Researcher: The target is a lysozyme from Lachnospiraceae: MIDVRRAVIKLDGFAEDDAEDIRRCLMTLYSVRVGEQPLDRDFGIDNSFLDRPVNIAKNLFALEVIEKTKKYEKRAEVDKVEYEFQKTGQMIPIIYLKKRGDEA

The starting nanobody, numbered sequentially along its chain, is: QVQLVESGGGVVQPGRSLRLSCAASGSISSLKIMGWYRQAPGKQRELVASIIIKISQTNYADSVKGRFTISRDNSKNTMYLQMNSLKPEDTAVYYCYAATVDGFRGGSPTGKSYWGQGTQVTVSS

The two are predicted to dock like this:
């Protein structure tokens, strides 16, 4: 099972002050469940798929993270999502982000 | 609409290789994920391999890791599954799969899923 609350955020190519602010915003985004924000019910991560078979859950989590990061943190884009496996059978996601490219 | 056409299935001896192809056509720019599922007689359809298109990140079922490789040729809109060291338990109908995913509702992805017609792979002596 993916342990979203323990997610590790790795930022590449950001100034230190920007990185702190972006990490804080992403930790909030990834820790809030969809529907918990009264004024924006799409904010957060839908975690209901996380008890599906592990390979399906990994795909769905990565896609949700990509989509929500694109929507809610304009300064960053997801580069890859890796997982650290625990002896308990849980996985800790490691989310790598880089500066969003200028699509001009 | 997206159309997926598989090819490359067949009958082979254990230890041999096959390469499956999946040509995608239609409104393919909206696809977020592509992959391969398989279904053996009497079993549920299972994910074999997938690729998240935007980040080119692959994922494999444990039973095929190290033996199967998924790849894409963007110039031909074609996805491949290289299947090496085939075993009798790999015998199944293999389906190409693709999806748009815009989010989730009630634990289910929103968007559209597309399936090929399937290609039979049989591994037997």
């Amino acid at each position: 099972m993916i342990d979203v609350r323990r997610a590790v955020i790795k930022l590449d190519g950001f100034a230190e002050d920007d990185a702190e602010d972006i990490r804080r915003c992403l930790m909030t985004l990834y820790s809030v469940r969809v529907g918990e924000q009264p004024l924006d019910r799409d904010f957060g991560i839908d975690n209901s798929f996380l008890d599906r078979p592990v390979n399906i859950a990994k795909n769905l989590f990565a896609l949700e993270v990509i989509e929500k990061t694109k929507k809610y943190e304009k300064r960053a884009e997801v580069d890859k999502v890796e997982y650290e496996f625990q002896k308990t059978g849980q996985m800790i996601p490691i989310i790598y982000l880089k500066k969003r490219g200028d699509e001009a | 609409q997206v159309q997926l056409v598989e090819s490359g299935g067949g009958v082979v001896q254990p230890g041999r290789s096959l390469r499956l192809s999946c040509a995608a056509s239609g409104s393919i720019s909206s696809l977020k994920i592509m992959g391969w599922y398989r279904q053996a007689p009497g079993k549920q359809r299972e994910l074999v391999a997938s690729i998240i298109i935007k980040i080119s990140q692959t994922n494999y079922a444990d039973s095929v890791k190290g033996r199967f490789t998924i790849s894409r040729d963007n110039s031909k809109n074609t996805m491949y599954l290289q299947m090496n060291s085939l075993k009798p338990e790999d015998t199944a109908v293999y389906y190409c799969y693709a999806a748009t995913v815009d989010g989730f509702r009630g634990g289910s992805p929103t968007g559209k899923s597309y399936w090929g017609q399937g290609t039979q792979v049989t591994v037997s002596s």

Modeller: All structures and effects of sequence changes here are inferred from computer predictions, not measured.

Researcher: Would I55W/P109D hurt how this binder sticks to the target?

Modeller: Yes, it's predicted to hurt badly. The binder's I55, in CDR2, rests against target I66 and D79, while P109 in CDR3 only grazes target R52 and L60. The variant has no reliable placement. Tryptophan may be too bulky, or losing proline may loosen the loop. The starting design remains our reference, the best so far.

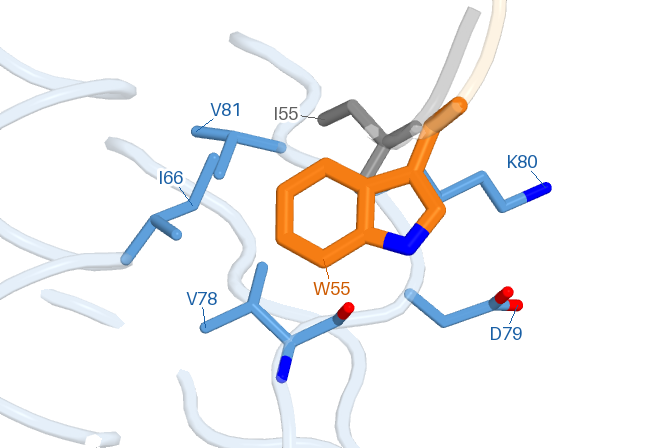
I55W near target I66 and D79, with the old side chain gray, the new one orange and target residues blue. In every panel, a dashed line is a polar contact in that particular model; some don't hold up in repeat predictions, and the text doesn't count them.

Researcher: Does T100D/D102Y show enhanced affinity over the reference?

Modeller: Yes, predicted affinity is enhanced, and this becomes the reference. Neither CDR3 position had a steady target contact. D100 still has none, and Y102 just brushes target E67. Binder K32 is no longer close to the like-charged target K70, which may ease repulsion, but the contacts explain little of the gain.

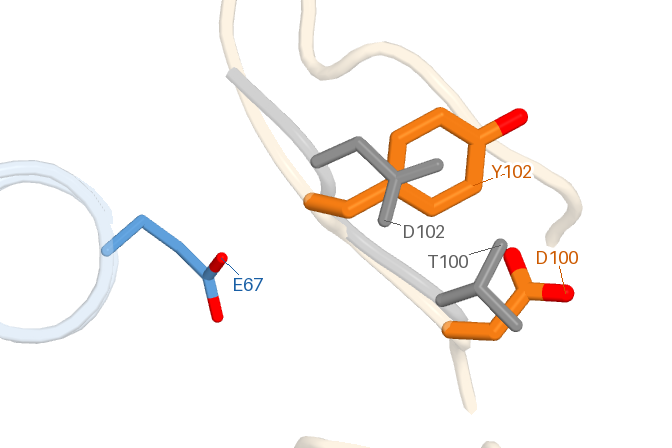
T100D/D102Y with target E67.

Researcher: Does K32I/Q57W tend to improve or spoil binding?

Modeller: It's predicted to spoil it severely. Binder K32, in CDR1, lightly touches target L63 and E67. Q57, in CDR2, lies against K80 and V81 on a target strand and hydrogen-bonds to the V81 backbone. The variant finds no dependable pose, possibly because tryptophan cannot reproduce that bond.

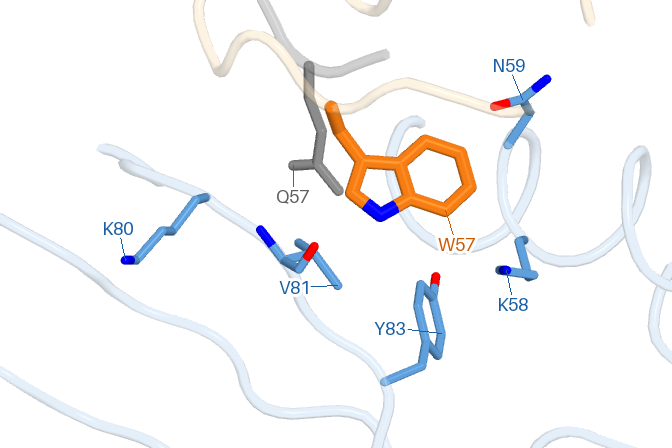
Q57W near target K80 and V81.

Researcher: Is K54H/N59Q worse at binding than the reference?

Modeller: Yes, far worse in the prediction, with no trustworthy pose. In the binder's CDR2, K54 only skims target I66 and E103, but N59 hydrogen-bonds to both the side chain and backbone of target N55. Glutamine keeps the amide and adds a carbon, which could put it out of register.

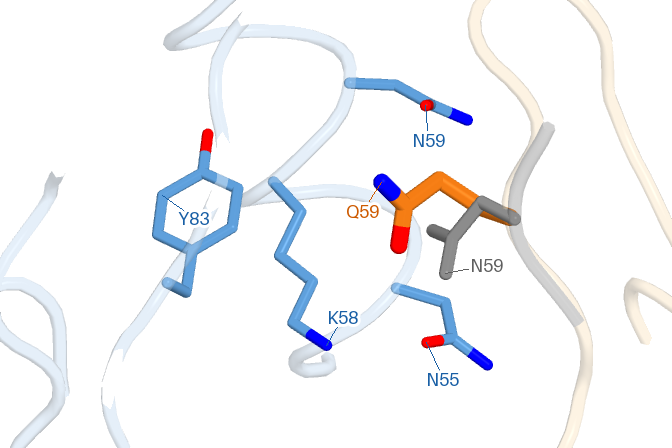
Binder N59Q near target N55, K58 and N59.

Researcher: Would I33N/N59Q weaken the binder's hold?

Modeller: Yes, it's expected to weaken it greatly, and the pose is again uncertain. Binder I33, in CDR1, sits against N59 and L63 on a target helix, and polar asparagine is a poor partner for leucine. N59Q recurs too, so either replacement could be responsible.

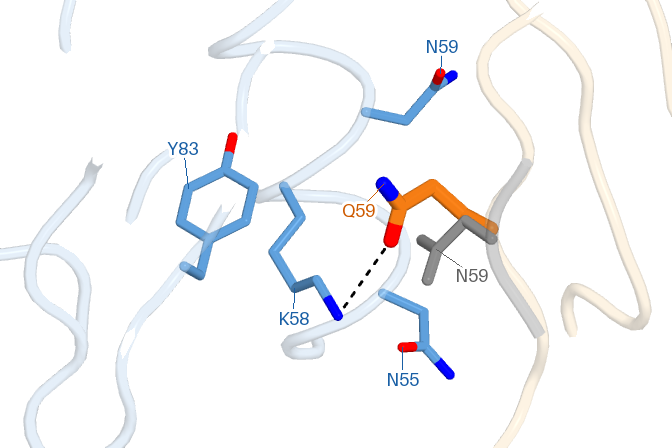
Binder N59Q, from I33N/N59Q, near target N55 and K58.

Researcher: Does S50D/G106N bind more tightly than the reference?

Modeller: No, predicted binding is diminished. Binder S50, in CDR2, hydrogen-bonds to target N59, and aspartate keeps that bond while adding close contact. In CDR3, N106 grazes target D46 where glycine had no steady partner. Binder K32 and I52 gain contacts along the helix, but L47, I55 and Q57 lose their packing with target N55, D79 and K80, respectively. That trade appears unfavorable.

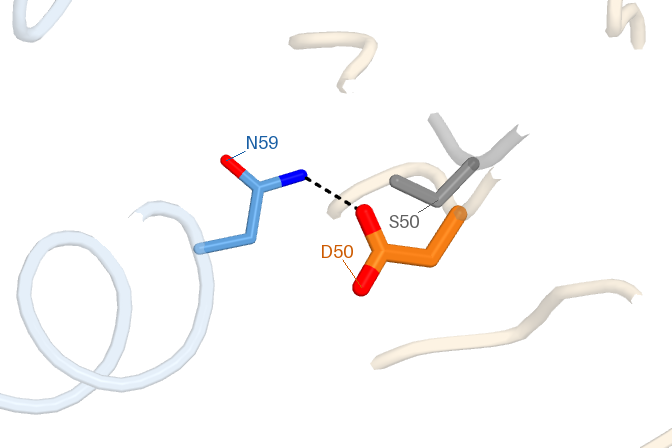
S50D beside target N59.

Researcher: Does I33H/N59T improve or spoil binding?

Modeller: It should spoil it badly, and no convincing complex emerges. Histidine puts a polar ring where binder I33 meets target L63. Threonine is shorter than the binder's N59 and lacks its amide, so it may miss the hydrogen bonds to target N55.

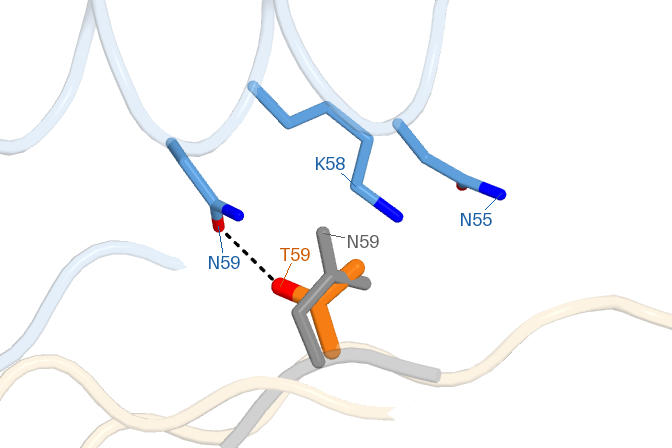
Binder N59T near target N55, K58 and N59.

Researcher: Is I52Y/K54R a poorer binder than the reference?

Modeller: Yes, it's modelled as poorer, and it docks differently. Binder I52, in CDR2, normally leans on target L63. Y52 instead hydrogen-bonds to target Q37 and D40 and touches F43 and Y72, while R54 lies against the like-charged target R75. The ring may not fit the original site, and the new contacts apparently don't compensate.

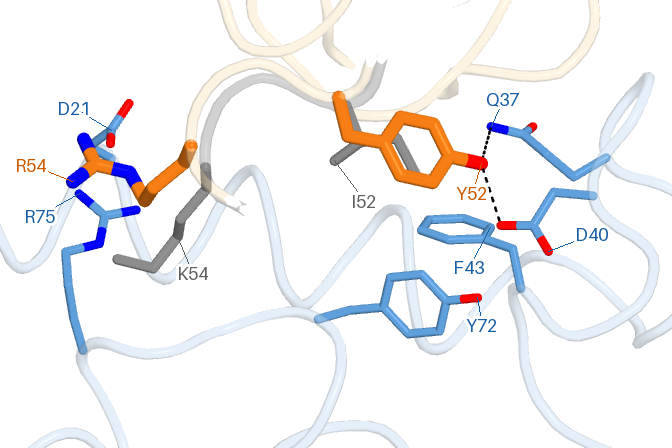
I52Y/K54R with target Q37, D40, F43, Y72 and R75.

Researcher: Would G103S/R105Y hurt binding?

Modeller: Yes, it's predicted to hurt. In CDR3, R105 forms a salt bridge with target D42. Tyrosine lies against target V34, R41 and D42 but has no charge to offer. S103 brushes target D42 where glycine brushed E64, and binder L47 loses contact with target I56. The missing charge pair is a plausible cost.

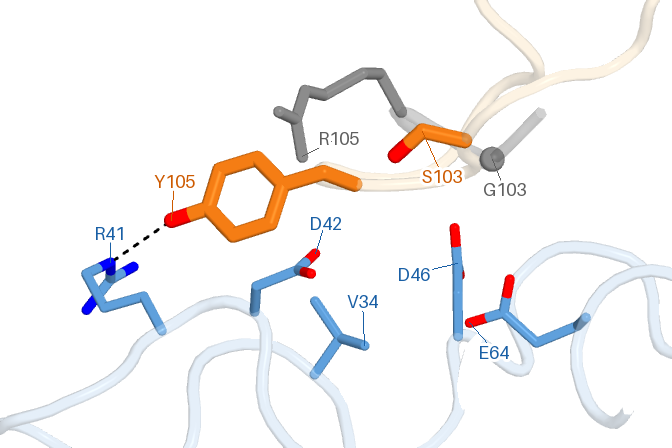
G103S/R105Y with target V34, R41, D42 and E64.

Researcher: Does I55V/R105K enhance affinity?

Modeller: No, expected affinity falls sharply, and the binder has no settled placement. Both replacements look conservative, but valine has less reach toward target I66 and D79, and lysine lacks the broad, flat group arginine presents to target D42. Shape may matter as much as chemical class.

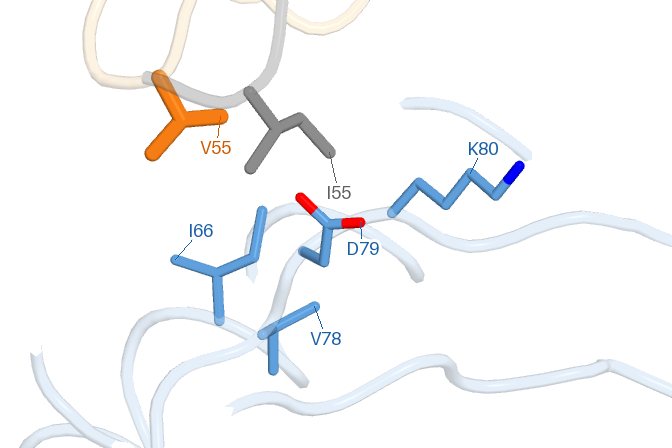
I55V near target I66 and D79.

Researcher: Which way does I33F/F104Y move binding?

Modeller: Far downward in the prediction, and the pose shifts. Binder F33 keeps contact with target N59 but loses L63. In CDR3, F104 lies against target D46, L60 and E64, whereas Y104 keeps only L60 of these and hydrogen-bonds to target N59. Binder R105 gains contact with target L60 and a salt bridge to E64, yet the larger side chains seem to unsettle the fit along the helix.

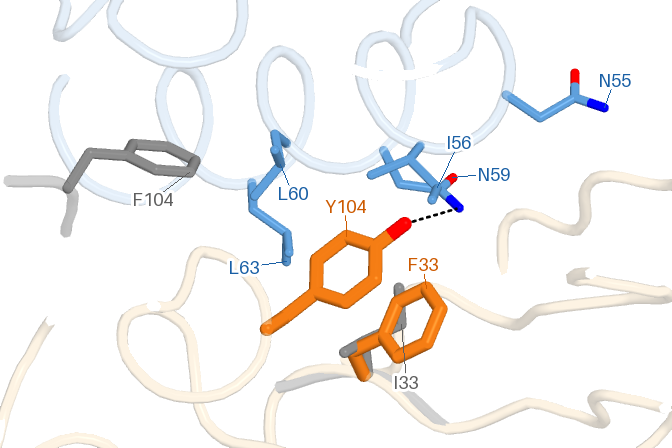
I33F/F104Y with target N59, L60 and L63.

Researcher: Is S50N/I55K worse at binding than the reference?

Modeller: Yes, it's computed to be much worse, with no credible pose. Asparagine needs more room than the serine that bonds to target N59. Lysine at binder position 55 might seem suited to target D79, but it gives up the branched hydrophobic shape that meets I66.

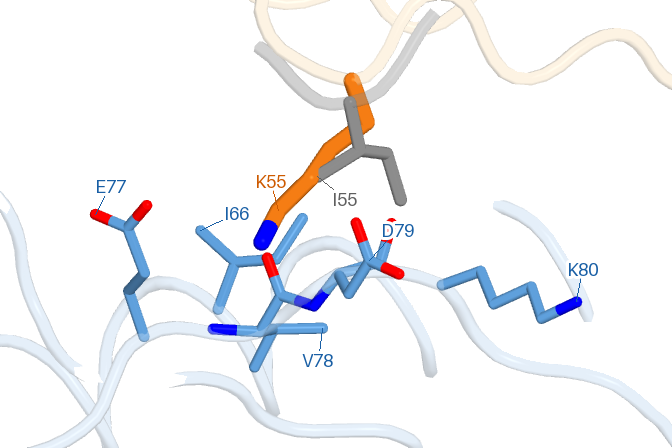
I55K near target I66, E77 and D79.

Researcher: Would I52D/I55V loosen the binder's grip?

Modeller: Yes, the prediction is a large loss, and the docking becomes unreliable. Aspartate would set a charge against hydrophobic target L63, while valine shortens the side chain facing target I66. Together they probably erode CDR2's nonpolar contact with the helix.

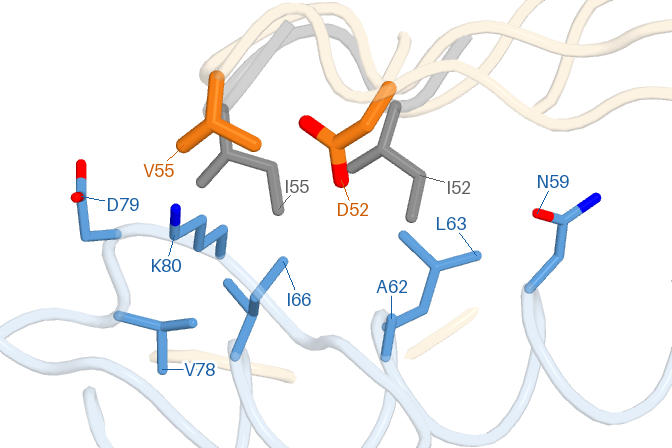
I52D/I55V near target L63, I66 and D79.

Researcher: Does I33E/I52S gain affinity over the reference?

Modeller: No, predicted affinity is greatly diminished, with no clear binding position. Both binder isoleucines touch target L63. A charged glutamate and a small polar serine would leave that leucine without either hydrophobic partner.

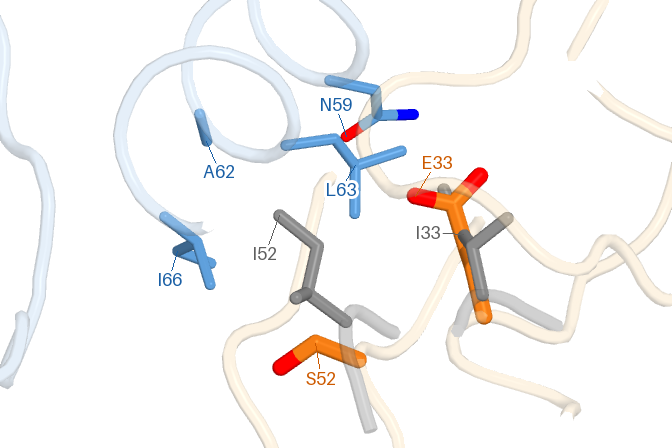
I33E/I52S near target N59 and L63.

Researcher: Does V101K/G106E tend to improve or spoil binding?

Modeller: It's predicted to improve it, and it becomes the reference. In CDR3, V101 only grazes target L63. K101 lies along L63 and forms salt bridges with target E64 and E67, so its hydrocarbon stem and charged tip both find partners. E106 pairs with target R52, where glycine had no steady contact. Binder F104 also gains target I56 and N59, and R105 gains F49. This variant alone can't tell us which replacement matters more.

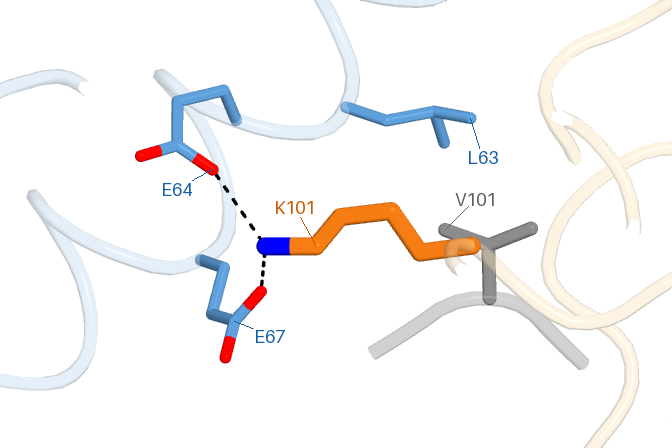
V101K with target L63, E64 and E67.

Researcher: Is I52V/N59E a weaker binder than this reference?

Modeller: Yes, weaker in the model. V52 keeps contact with target L63 and adds target N59. Binder E59 forms a salt bridge with target K58 but gives up the hydrogen bond to the N55 backbone. Binder Q57 also loses target K80 and its bond to the V81 backbone. One new charge pair seems not to repay those losses.

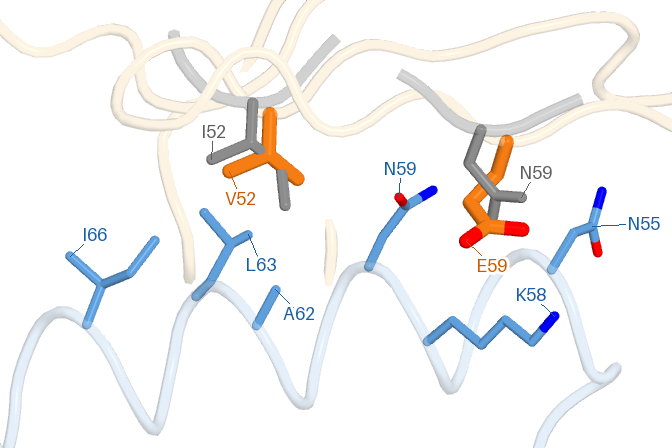
I52V/N59E with target N55, K58, N59 and L63.

Researcher: Would E106G/S108D hurt binding?

Modeller: No, it should help, actually, and it becomes the reference. Restoring glycine in CDR3 removes the salt bridge to target R52, and binder R105 loses one with target E64. Position 108 has no steady target contact as serine or aspartate. The contacts don't explain the gain, though it suggests the E106 bridge is dispensable.

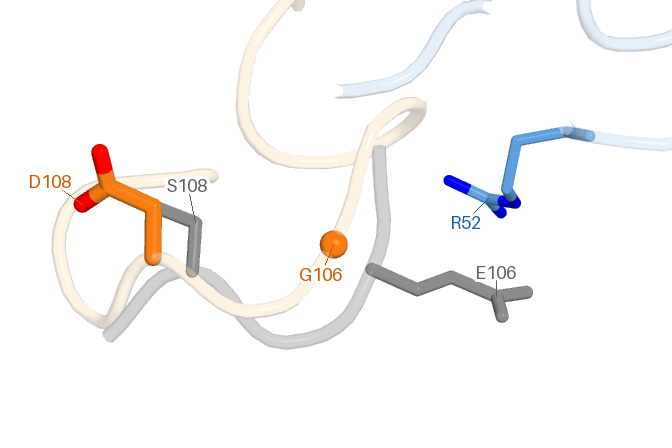
E106G/S108D with target R52.

Researcher: Does I55L/R105S show enhanced affinity?

Modeller: No, modelled affinity is far lower. L55 keeps target I66 but trades D79 for V78. In this reference, binder R105 forms a salt bridge with target D46 and lies against F49 and L60. Serine retains L60 and the backbone's hydrogen bond to target R52, but loses D46 and F49, probably for lack of charge and reach.

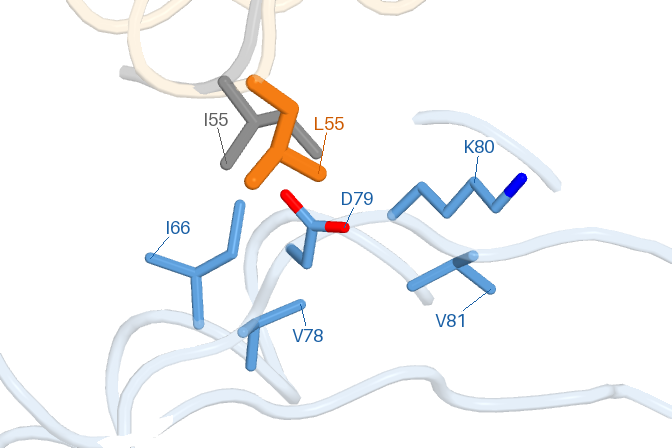
I55L with target I66, V78 and D79.

Researcher: Does K101Y/R105F improve or spoil binding?

Modeller: It's expected to spoil it. Y101 touches target L60 and L63 but forfeits the salt bridges to E64 and E67. F105 keeps target L60 and the backbone bond to R52 while losing D46 and F49. Binder K32 picks up a salt bridge to target E67, but neutral rings appear to suit this acidic area less well.

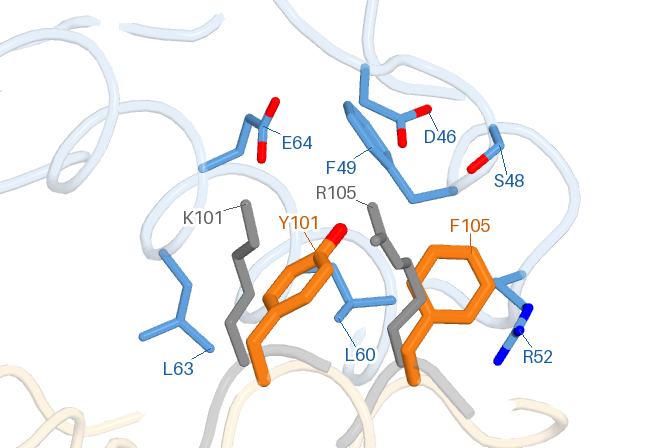
K101Y/R105F with target D46, F49, R52, L60, L63 and E64.

Researcher: Which design comes out best overall?

Modeller: The one carrying T100D/V101K/D102Y/S108D, all in CDR3. It has a confidently modelled interface and is predicted to bind far better than the start: QVQLVESGGGVVQPGRSLRLSCAASGSISSLKIMGWYRQAPGKQRELVASIIIKISQTNYADSVKGRFTISRDNSKNTMYLQMNSLKPEDTAVYYCYAADKYGFRGGDPTGKSYWGQGTQVTVSS

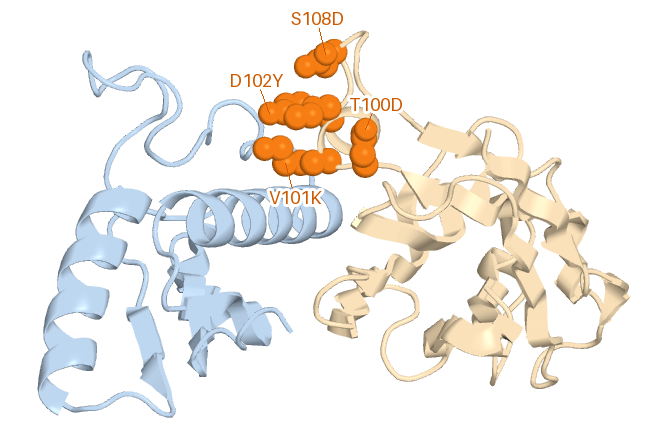
The final complex, with the target pale blue, the binder pale orange and side chains that differ from the start as orange spheres.

Researcher: What does this target want from a binder?

Modeller: The predictions favor hydrophobic cover along the target helix running from N55 to E67. Binder I33 and I52 meet target L63, I55 meets I66 and the neighboring strand's D79, and F104 meets I56, N59 and L60. Small or amide-bearing side chains supply hydrogen bonds: binder S50 and N59 both bond to target N59 in the final design, and Q57 bonds to the V81 backbone.

They also favor long, positive side chains in CDR3, with K101 reaching target E64 and E67, and R105 pairing with target D46 while touching F49 and L60. D100, Y102 and D108 accompany the gains without a clear contact role.

They disfavor polar, charged or bulky replacements for the three isoleucines, and even variants with valine or leucine at binder position 55 fare badly. They likewise disfavor changing binder N59, removing the positive charges at 101 and 105, or adding a salt bridge at the expense of backbone hydrogen bonds. Since every variant changes two residues, these preferences for individual positions remain inferences.